# Design review: a minibinder for a Gordonia antitoxin Xre/MbcA/ParS-like protein

The surface this binder covers is mostly helical, with adjoining loops, and mixes nonpolar side chains with polar and charged ones. It belongs to an antitoxin Xre/MbcA/ParS-like toxin-binding domain-containing protein from Gordonia. Every structure and binding outcome here is a computational prediction, with nothing measured.

Target sequence: MEGNSFQQAVTASPATMTFTIVDVLSIDTAAAAVGVSDPRTLRNWATGNQNLRQRALVRLTVVFQIVQELQSVLSDLQVRQWFTTINPTLNYRSVLRVLDEDPIEMTAPQLLRYATEFAAQVQAGTAAVRAGDQTIGR

Starting binder, 75 residues: SDEEIRRFVENLERFARGEIPIEDIFREFFSLIDDAGGDAESVVRAASAEAAKSPNAEALLSRVAKFAKFSDRSQ

Co-folded model of the target and the binder:
């Protein structure tokens, strides 16, 4: 078994991205995040339907990258909550609302940075708990 | 049909080995649901039962559950 970092071979096709976001967010939250009202559109993307407009593809890619960042440190439910919770950092809008209301080209760097920083804070908190557990077990 | 379900589960293993693209798995999955008259629950149940027979049951059941999320309905 090649246990190296060939994780980079993971395909990021529209079907792969759609699979990942539905798995983590559930179909309804995934649809909201990418801005489609009918979840059947996600099924079309999953089967390799080639009719994604460029704006939809950009939005799907941004959502996928955010999910990838968060799922490494959060449960599926927590990732869904991250998208739906009103957030003072976003001027008291949820991530879902920001995705709907603001141009993705302007908001993508902000949201990706926010997700990365959030994941780092969670990892730091987890490491502190594990270190405390080992100390307490003395 | 039983044969179609068995093929789908076999293809999940091939997908896990990188032998077929995920789009093919989705097309097969949705085709099974269409053939069942839209009854996604019966397809998922049958696929889970077939996956449970495999020496790789845990991984296959997990994969079946992930694809089943595309058949979930909020209403």
């Amino acid at each position: 078994m090649e246990g190296n970092s060939f994780q980079q071979a993971v395909t990021a096709s529209p079907a792969t991205m759609t699979f990942t976001i539905v798995d983590v967010l559930s179909i309804d939250t995934a649809a909201a995040a990418v801005g489609v009202s009918d979840p059947r559109t996600l099924r079309n993307w999953a089967t390799g339907n080639q009719n994604l407009r460029q704006r939809a593809l950009v939005r799907l890619t941004v959502v996928f990258q955010i999910v990838q960042e968060l799922q490494s440190v959060l449960s599926d439910l927590q990732v869904r909550q991250w998208f739906t919770t009103i957030n003072p950092t976003l001027n008291y809008r949820s991530v879902l609302r920001v995705l709907d209301e603001d141009p993705i080209e302007m908001t993508a760097p902000q949201l990706l940075r926010y997700a990365t920083e959030f994941a780092a804070q969670v990892q730091a908190g987890t490491a502190a708990v594990r270190a405390g557990d080992q100390t307490i077990g003395r | 049909s039983d044969e179609e379900i068995r093929r789908f589960v076999e293809n999940l293993e091939r997908f896990a080995r990188g032998e077929i693209p995920i789009e093919d798995i989705f097309r097969e999955f949705f085709s099974l649901i269409d053939d069942a008259g839209g009854d996604a629950e019966s397809v998922v149940r049958a696929a889970s039962a077939e996956a449970a027979k495999s020496p790789n049951a845990e991984a296959l059941l997990s994969r079946v559950a992930k694809f089943a999320k595309f058949s979930d309905r909020s209403q």

The starting binder meets the target through its second and fourth helices. Helix 2 lies across target Ala15, Phe19, Arg43, Ala46 and Thr47, while helix 4 reaches a stretch that includes Phe19, Val22 and Asp23. Each trial makes two edits to the running best, and edits always refer to binder residues.

## Trial 1: positions 70 and 72

For the binder carrying p.Phe70Gln and p.Asp72Leu, predicted association with the target is favored over the starting design. Both edits, in helix 4, are carried forward.

Binder Phe70 rests against target Thr18, Phe19, Val22 and Ala46. In a shifted pose, Gln70 instead meets target Ile27 and hydrogen-bonds to its backbone. Position 72 stays marginal, grazing target Ile27 before and Arg43 after. Binder Arg63 takes over from Lys66 in touching target Phe19 and forming a salt bridge with Asp23, and binder Ile22 gains target Thr16. An amide suits an available backbone group, but the gain may come from the whole rearrangement.

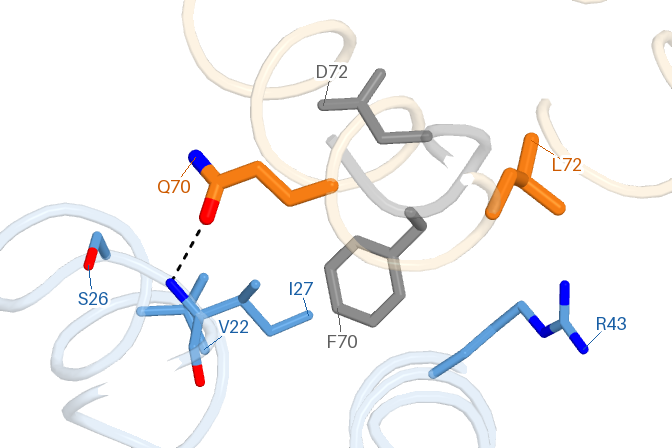
Edits p.Phe70Gln and p.Asp72Leu, with old side chains in gray, new ones in orange, and target Val22, Ser26, Ile27 and Arg43 in blue. Only one of the repeated predictions is pictured each time, with dashes for its possible hydrogen bonds; the discussion ignores those that don't recur across predictions.

## Trial 2: positions 66 and 73

Variant p.Lys66Arg with p.Arg73Lys, modelled against the target: essentially no change in affinity. Neither edit is kept.

In helix 4, Lys66 only brushes target Asp23, whereas Arg66 forms a salt bridge with it and hydrogen-bonds to its backbone. Position 73 makes no lasting contact in either form. Binder Arg63 already pairs with that aspartate in the running best, so another positive partner may add little.

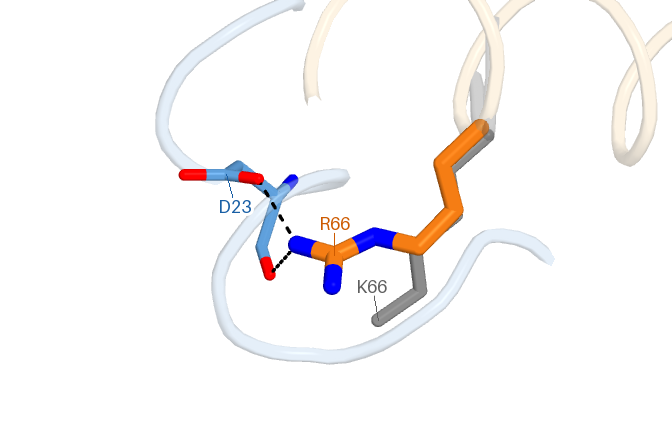
Edit p.Lys66Arg beside target Asp23.

## Trial 3: positions 26 and 71

The thing to know about p.Phe26Leu with p.Ser71Val is that the pair is predicted to strengthen the interaction. Both edits enter the running best.

In helix 2, Leu26 keeps the phenylalanine's contacts with target Phe19 and Ala46 but gives up Thr47. In helix 4, Ser71 skims target Ile27, Pro39, Arg40 and Arg43, while Val71 settles against Arg43, plausibly using the nonpolar part of its long side chain. Binder Lys66 gains a hydrogen bond to the target's Asp23 backbone. Binder Glu23 loses its bond to target Ser13, and binder Phe67 leaves target Thr18. A snugger nonpolar fit is a reasonable inference, though neither edit is isolated.

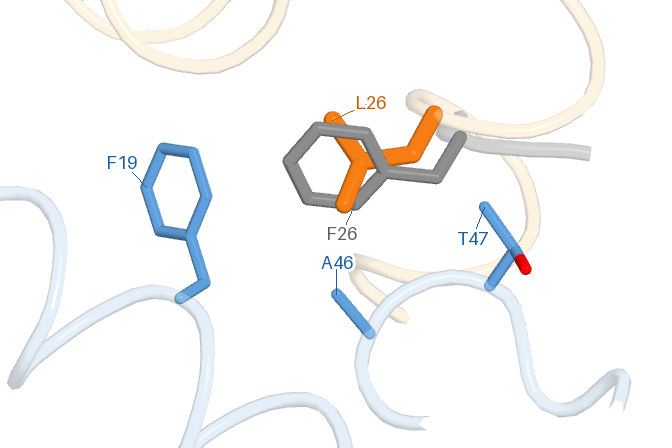
Edit p.Phe26Leu with target Phe19, Ala46 and Thr47.

## Trial 4: positions 13 and 28

Here's my read on p.Glu13Asp with p.Glu28Thr: probably a large loss in predicted affinity. The running best stands.

Neither glutamate, in helices 1 and 2 respectively, holds a contact with the target, yet the variant cannot be placed reliably. The contacts do not explain this. Aspartate and threonine both favor helices less than glutamate does, so the binder's own fold may suffer.

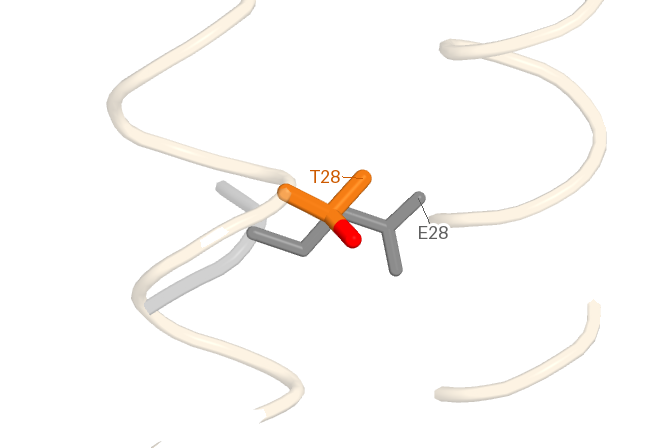
Edit p.Glu28Thr, with no target residue near enough to draw.

## Trial 5: positions 58 and 65

My guess from the modelling is that p.Glu58Ser with p.Ala65Gly leaves binding about unchanged. The edits are not carried forward.

Both positions sit in helix 4 and have no persistent target contact before or after. Even glycine, which tends to loosen helices, appears tolerated here.

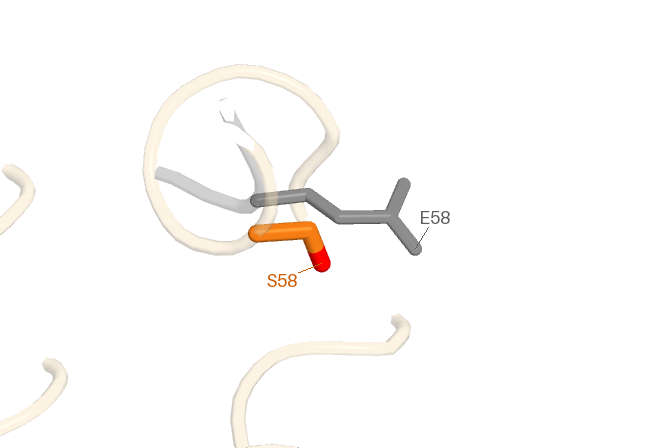
Edit p.Glu58Ser, with no target residue within drawing range.

## Trial 6: positions 22 and 66

With p.Ile22Asp and p.Lys66Ala, computed association is strongly disfavored relative to the running best, which stays in place.

Binder Ile22, in helix 2, lies against target Ala15 and Phe19, and binder Lys66 bonds to the target's Asp23 backbone. The variant has no dependable binding pose. Aspartate would put a charge against a nonpolar patch, and alanine cannot make the lysine's side-chain bond. Either could contribute.

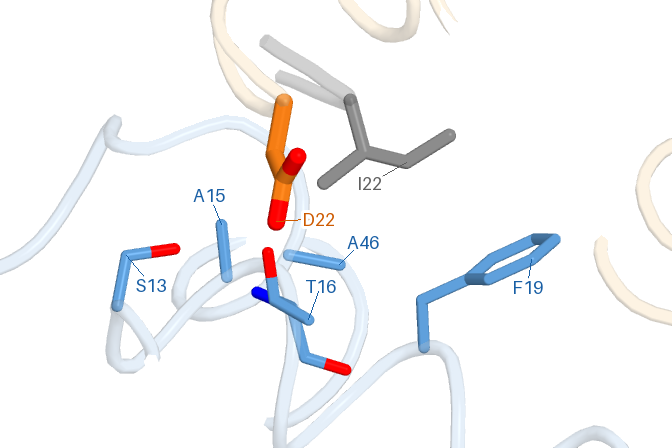
Edit p.Ile22Asp near target Ala15, Thr16 and Phe19.

## Trial 7: positions 63 and 74

Variant p.Arg63Tyr with p.Ser74Arg, modelled against the target: a steep loss in affinity. Both edits are dropped.

In helix 4 of the running best, Arg63 forms the salt bridge to target Asp23 and Ser74 touches target Pro39. How the variant sits is uncertain. Tyrosine cannot supply the charge pair, and Arg74 would bring bulk and positive charge toward a part of the target that includes Arg40 and Arg43.

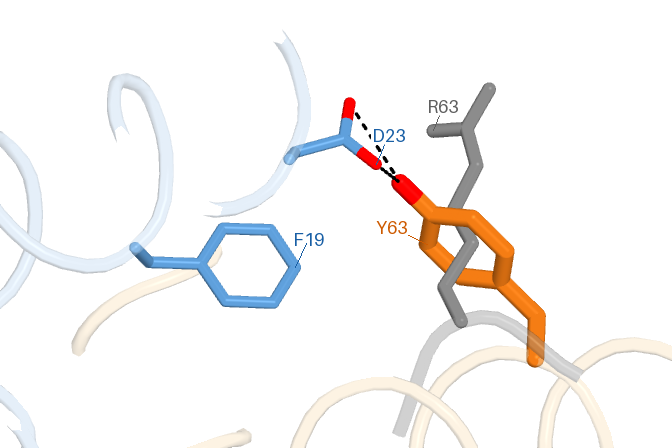
Edit p.Arg63Tyr with target Phe19 and Asp23.

## Trial 8: positions 23 and 26

Together, p.Glu23Gln and p.Leu26Phe are predicted to weaken the interaction sharply. The running best is retained.

Binder Glu23, in helix 2, normally touches target Ala15 and Thr47, with binder Leu26 against Phe19 and Ala46. The variant adopts a different pose. Gln23 hydrogen-bonds to target Tyr114 and touches Phe118, while Phe26 meets target Leu74, Phe118 and Val122. Phe26 occupies the original site in earlier designs, so it is not inherently incompatible there. The lost charge at 23, or the combination, may be responsible.

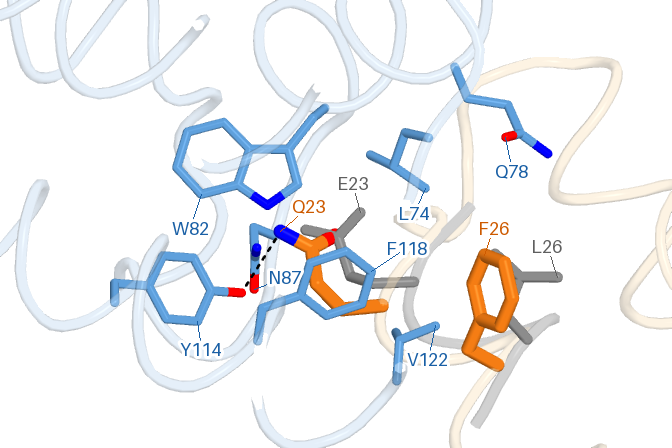
Edits p.Glu23Gln and p.Leu26Phe with target Leu74, Tyr114, Phe118 and Val122.

## Trial 9: positions 26 and 70

My read on p.Leu26Tyr with p.Gln70Ala: probably a major loss in computed affinity. Neither edit goes forward.

No convincing pose emerges. Tyrosine would bring a ring and a polar hydroxyl to where Leu26 meets target Phe19 and Ala46. Alanine removes the amide with which Gln70, nestled against target Ser26 and Ile27, bonds to the Ile27 backbone. The two effects cannot be separated.

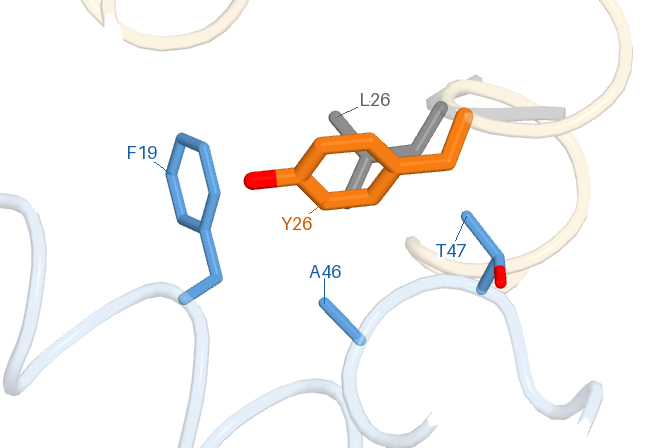
Edit p.Leu26Tyr near target Phe19, Ala46 and Thr47.

## Trial 10: positions 23 and 70

I expect p.Glu23Lys with p.Gln70Tyr to weaken binding greatly. The running best is unchanged.

The prediction leaves this variant's placement unresolved. Lysine reverses the charge beside target Ala15 and Thr47, and tyrosine replaces the flexible amide at target Ile27 with a rigid ring. The starting design accommodates Phe70 with different contacts, so ring size alone is an incomplete explanation.

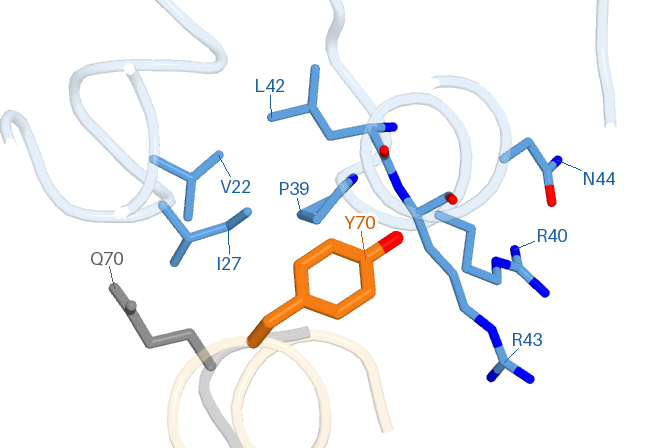
Edit p.Gln70Tyr near target Val22, Ile27, Pro39 and Arg43.

## Trial 11: positions 23 and 67

For the binder carrying p.Glu23Lys and p.Phe67Val, predicted association falls far below that of the running best. The edits are set aside.

Binder Lys23 keeps target Thr47 but loses Ala15. In helix 4, Phe67 spans target Phe19, Val22, Arg43 and Ala46. The smaller Val67 retains Phe19 and Val22 and touches Asp23, but reaches neither Arg43 nor Ala46. Binder Arg27 gains hydrogen bonds to target Asn49 and the Gly48 backbone, and binder Lys66 pairs with target Asp76. These polar additions apparently cannot offset the thinner packing, the charge reversal, or both.

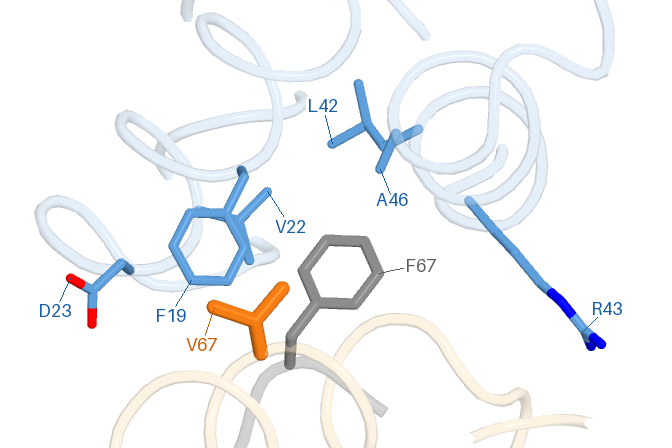
Edit p.Phe67Val with target Phe19, Val22, Asp23, Arg43 and Ala46.

## Trial 12: positions 23 and 30

Variant p.Glu23Phe with p.Phe30Gln, assessed against the target: a large predicted loss in affinity. Neither edit is adopted.

Binder Phe30, in helix 2, covers target Arg43 and Thr47, and glutamine would give up that broad, flat surface. Phenylalanine at 23 would add bulk and remove charge beside target Ala15 and Thr47. With no trustworthy pose for the variant, both explanations are tentative.

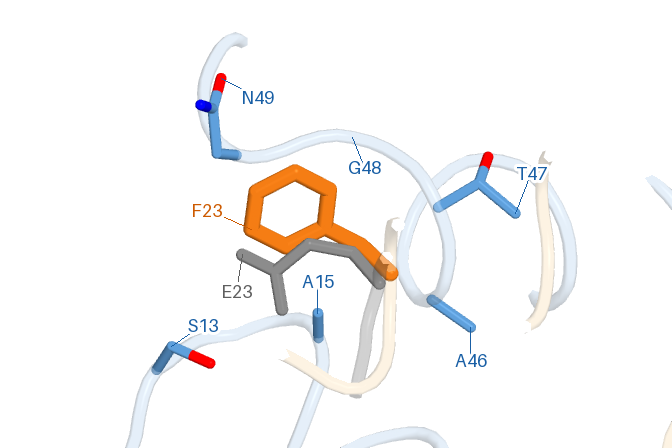
Edit p.Glu23Phe near target Ser13, Ala15 and Thr47.

## Trial 13: positions 64 and 70

The thing to know about p.Val64Phe with p.Gln70Val is that the pair weakens the modelled interaction considerably. The running best holds.

Position 64, in helix 4, touches target Phe19 with either side chain, so the ring finds no new partner. Val70 still meets target Ile27 but loses Ser26 and the backbone hydrogen bond. Binder Asp34 gains a salt bridge to target Arg43, while binder Arg27 stops resting against target Thr47. The missing amide is a plausible cost, though crowding by Phe64 could also matter.

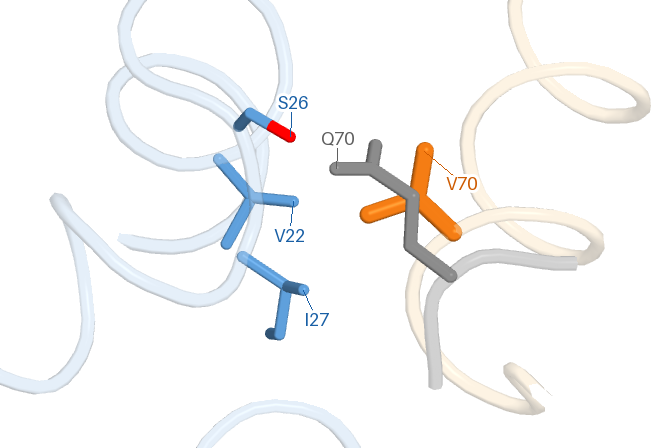
Edit p.Gln70Val with target Val22, Ser26 and Ile27.

## Trial 14: positions 23 and 30

Here's my read on p.Glu23Asp with p.Phe30Lys: probably a severe drop in predicted affinity. Both edits are discarded.

The variant finds no well-defined position on the target. Aspartate keeps the charge at 23 but has less reach toward target Ala15 and Thr47. Lysine would replace the ring lying on target Arg43 with a like charge, which may repel it.

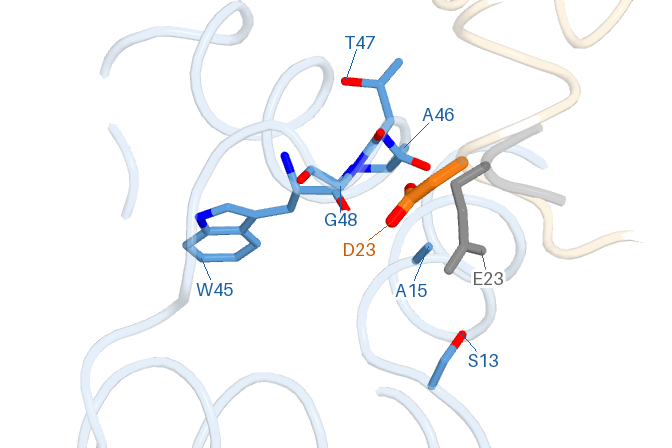
Edit p.Glu23Asp near target Ser13, Ala15 and Thr47.

## Trial 15: positions 23 and 63

My guess from the prediction is that p.Glu23Leu with p.Arg63Glu weakens binding substantially. The running best remains.

Again the pose is unreliable. Leucine removes the binder's carboxylate beside target Ala15 and Thr47. Glutamate at 63 would turn the salt bridge with target Asp23 into a meeting of negative charges, a likely penalty that this pair does not isolate.

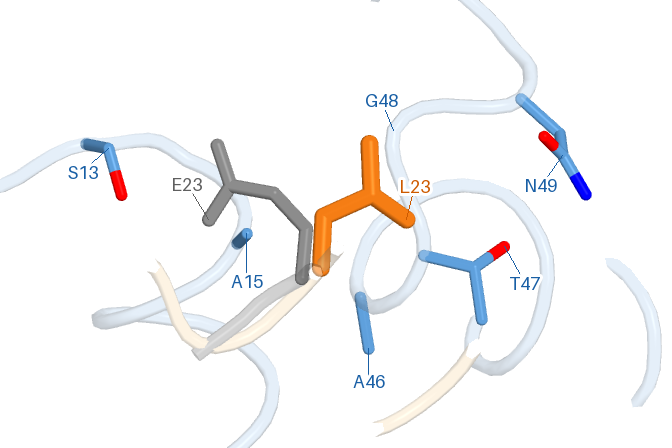
Edit p.Glu23Leu near target Ser13, Ala15 and Thr47.

## Trial 16: positions 22 and 75

With p.Ile22Met and p.Gln75Trp, modelled association is heavily disfavored relative to the running best. The edits are not kept.

Binder Met22 holds target Phe19 but loses Ala15. Gln75, on the binder's terminal loop, touches target Arg40, whereas Trp75 reaches target Phe19, Val22, Ile27, Leu42, Arg43 and Ala46 in a shifted pose. Binder Arg27, Asp34 and Ser74 gain target Asn49, Arg43 and Val22, respectively. However, binder Phe67 leaves target Phe19, and binder Arg63 and Lys66 lose their polar links to target Asp23. The tryptophan seems to compete for surface that helix 4 already uses.

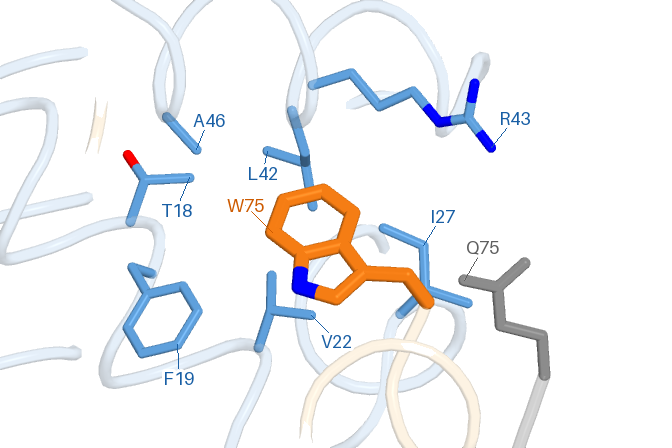
Edit p.Gln75Trp with target Phe19, Val22, Ile27, Leu42, Arg43 and Ala46.

## Trial 17: positions 22 and 23

Variant p.Ile22Phe with p.Glu23Asp, modelled against the target: a large loss in affinity. Neither edit is retained.

Binder Phe22 keeps target Phe19 but not Ala15. Binder Asp23 trades contact with target Ala15 and Thr47 for hydrogen bonds to Ser13 and Thr16. Binder Leu26 picks up target Ala15, and binder Leu72 picks up Arg43. Meanwhile, binder Arg27 loses target Thr47 entirely, and binder Lys66 loses its backbone bond to target Asp23. The new contacts appear to be a poor exchange for the old.

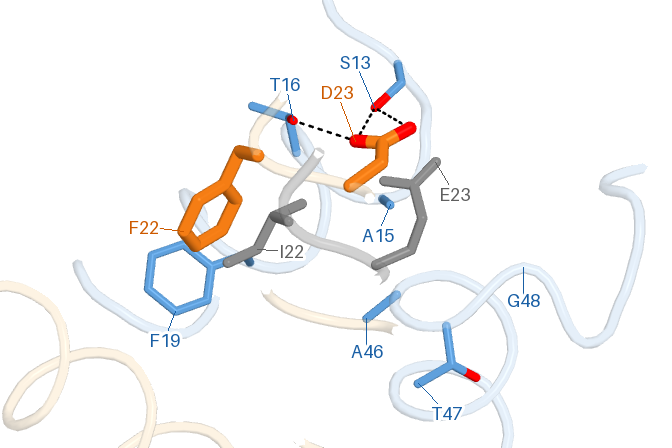
Edits p.Ile22Phe and p.Glu23Asp with target Ser13, Ala15, Thr16, Phe19 and Thr47.

## The best design

The best design comes from trial 3 and carries p.Phe26Leu, p.Phe70Gln, p.Ser71Val and p.Asp72Leu. It is predicted to bind far better than the start, with a confidently modelled interface.

Final sequence: SDEEIRRFVENLERFARGEIPIEDILREFFSLIDDAGGDAESVVRAASAEAAKSPNAEALLSRVAKFAKQVLRSQ

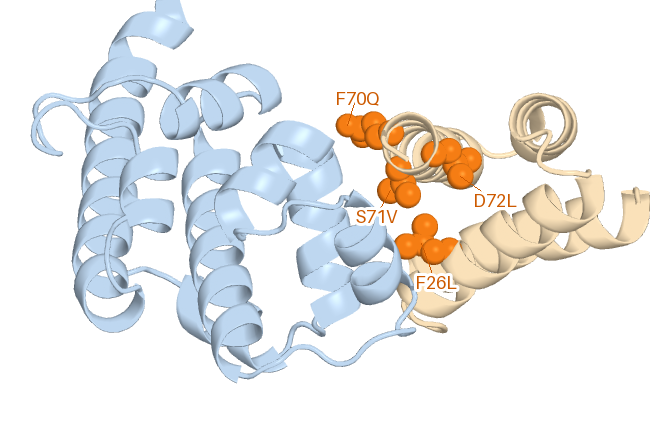
The final complex, with the target in pale blue, the binder in pale orange and side chains that differ from the start as orange spheres.

## What this target wants

The predictions favor nonpolar cover for target Phe19 and its neighbors. The binder supplies it with medium aliphatic side chains at Ile22 and Leu26, a small one at Val64, and the ring of Phe67. Binder Phe30 and Val71 add nonpolar contact with target Arg43.

Around this patch, the predictions favor a positive binder residue at 63 for target Asp23, and side chains that can hydrogen-bond to the target's backbone: Arg27 to Thr47, Lys66 to Asp23 and Gln70 to Ile27. Glutamate is the safest choice at binder position 23. Every variant replacing it fares much worse, although each carries a second edit and the contacts reveal no need for its charge.

Because all edits come in pairs, the cautions are provisional. The predictions argue against charge at binder position 22, polar replacements for Phe30, shrinking Phe67, losing the charge at 63 or the amide at 70, and bulky residues at 74 or 75. They also give no reason to chase extra hydrogen bonds or salt bridges at the expense of established packing.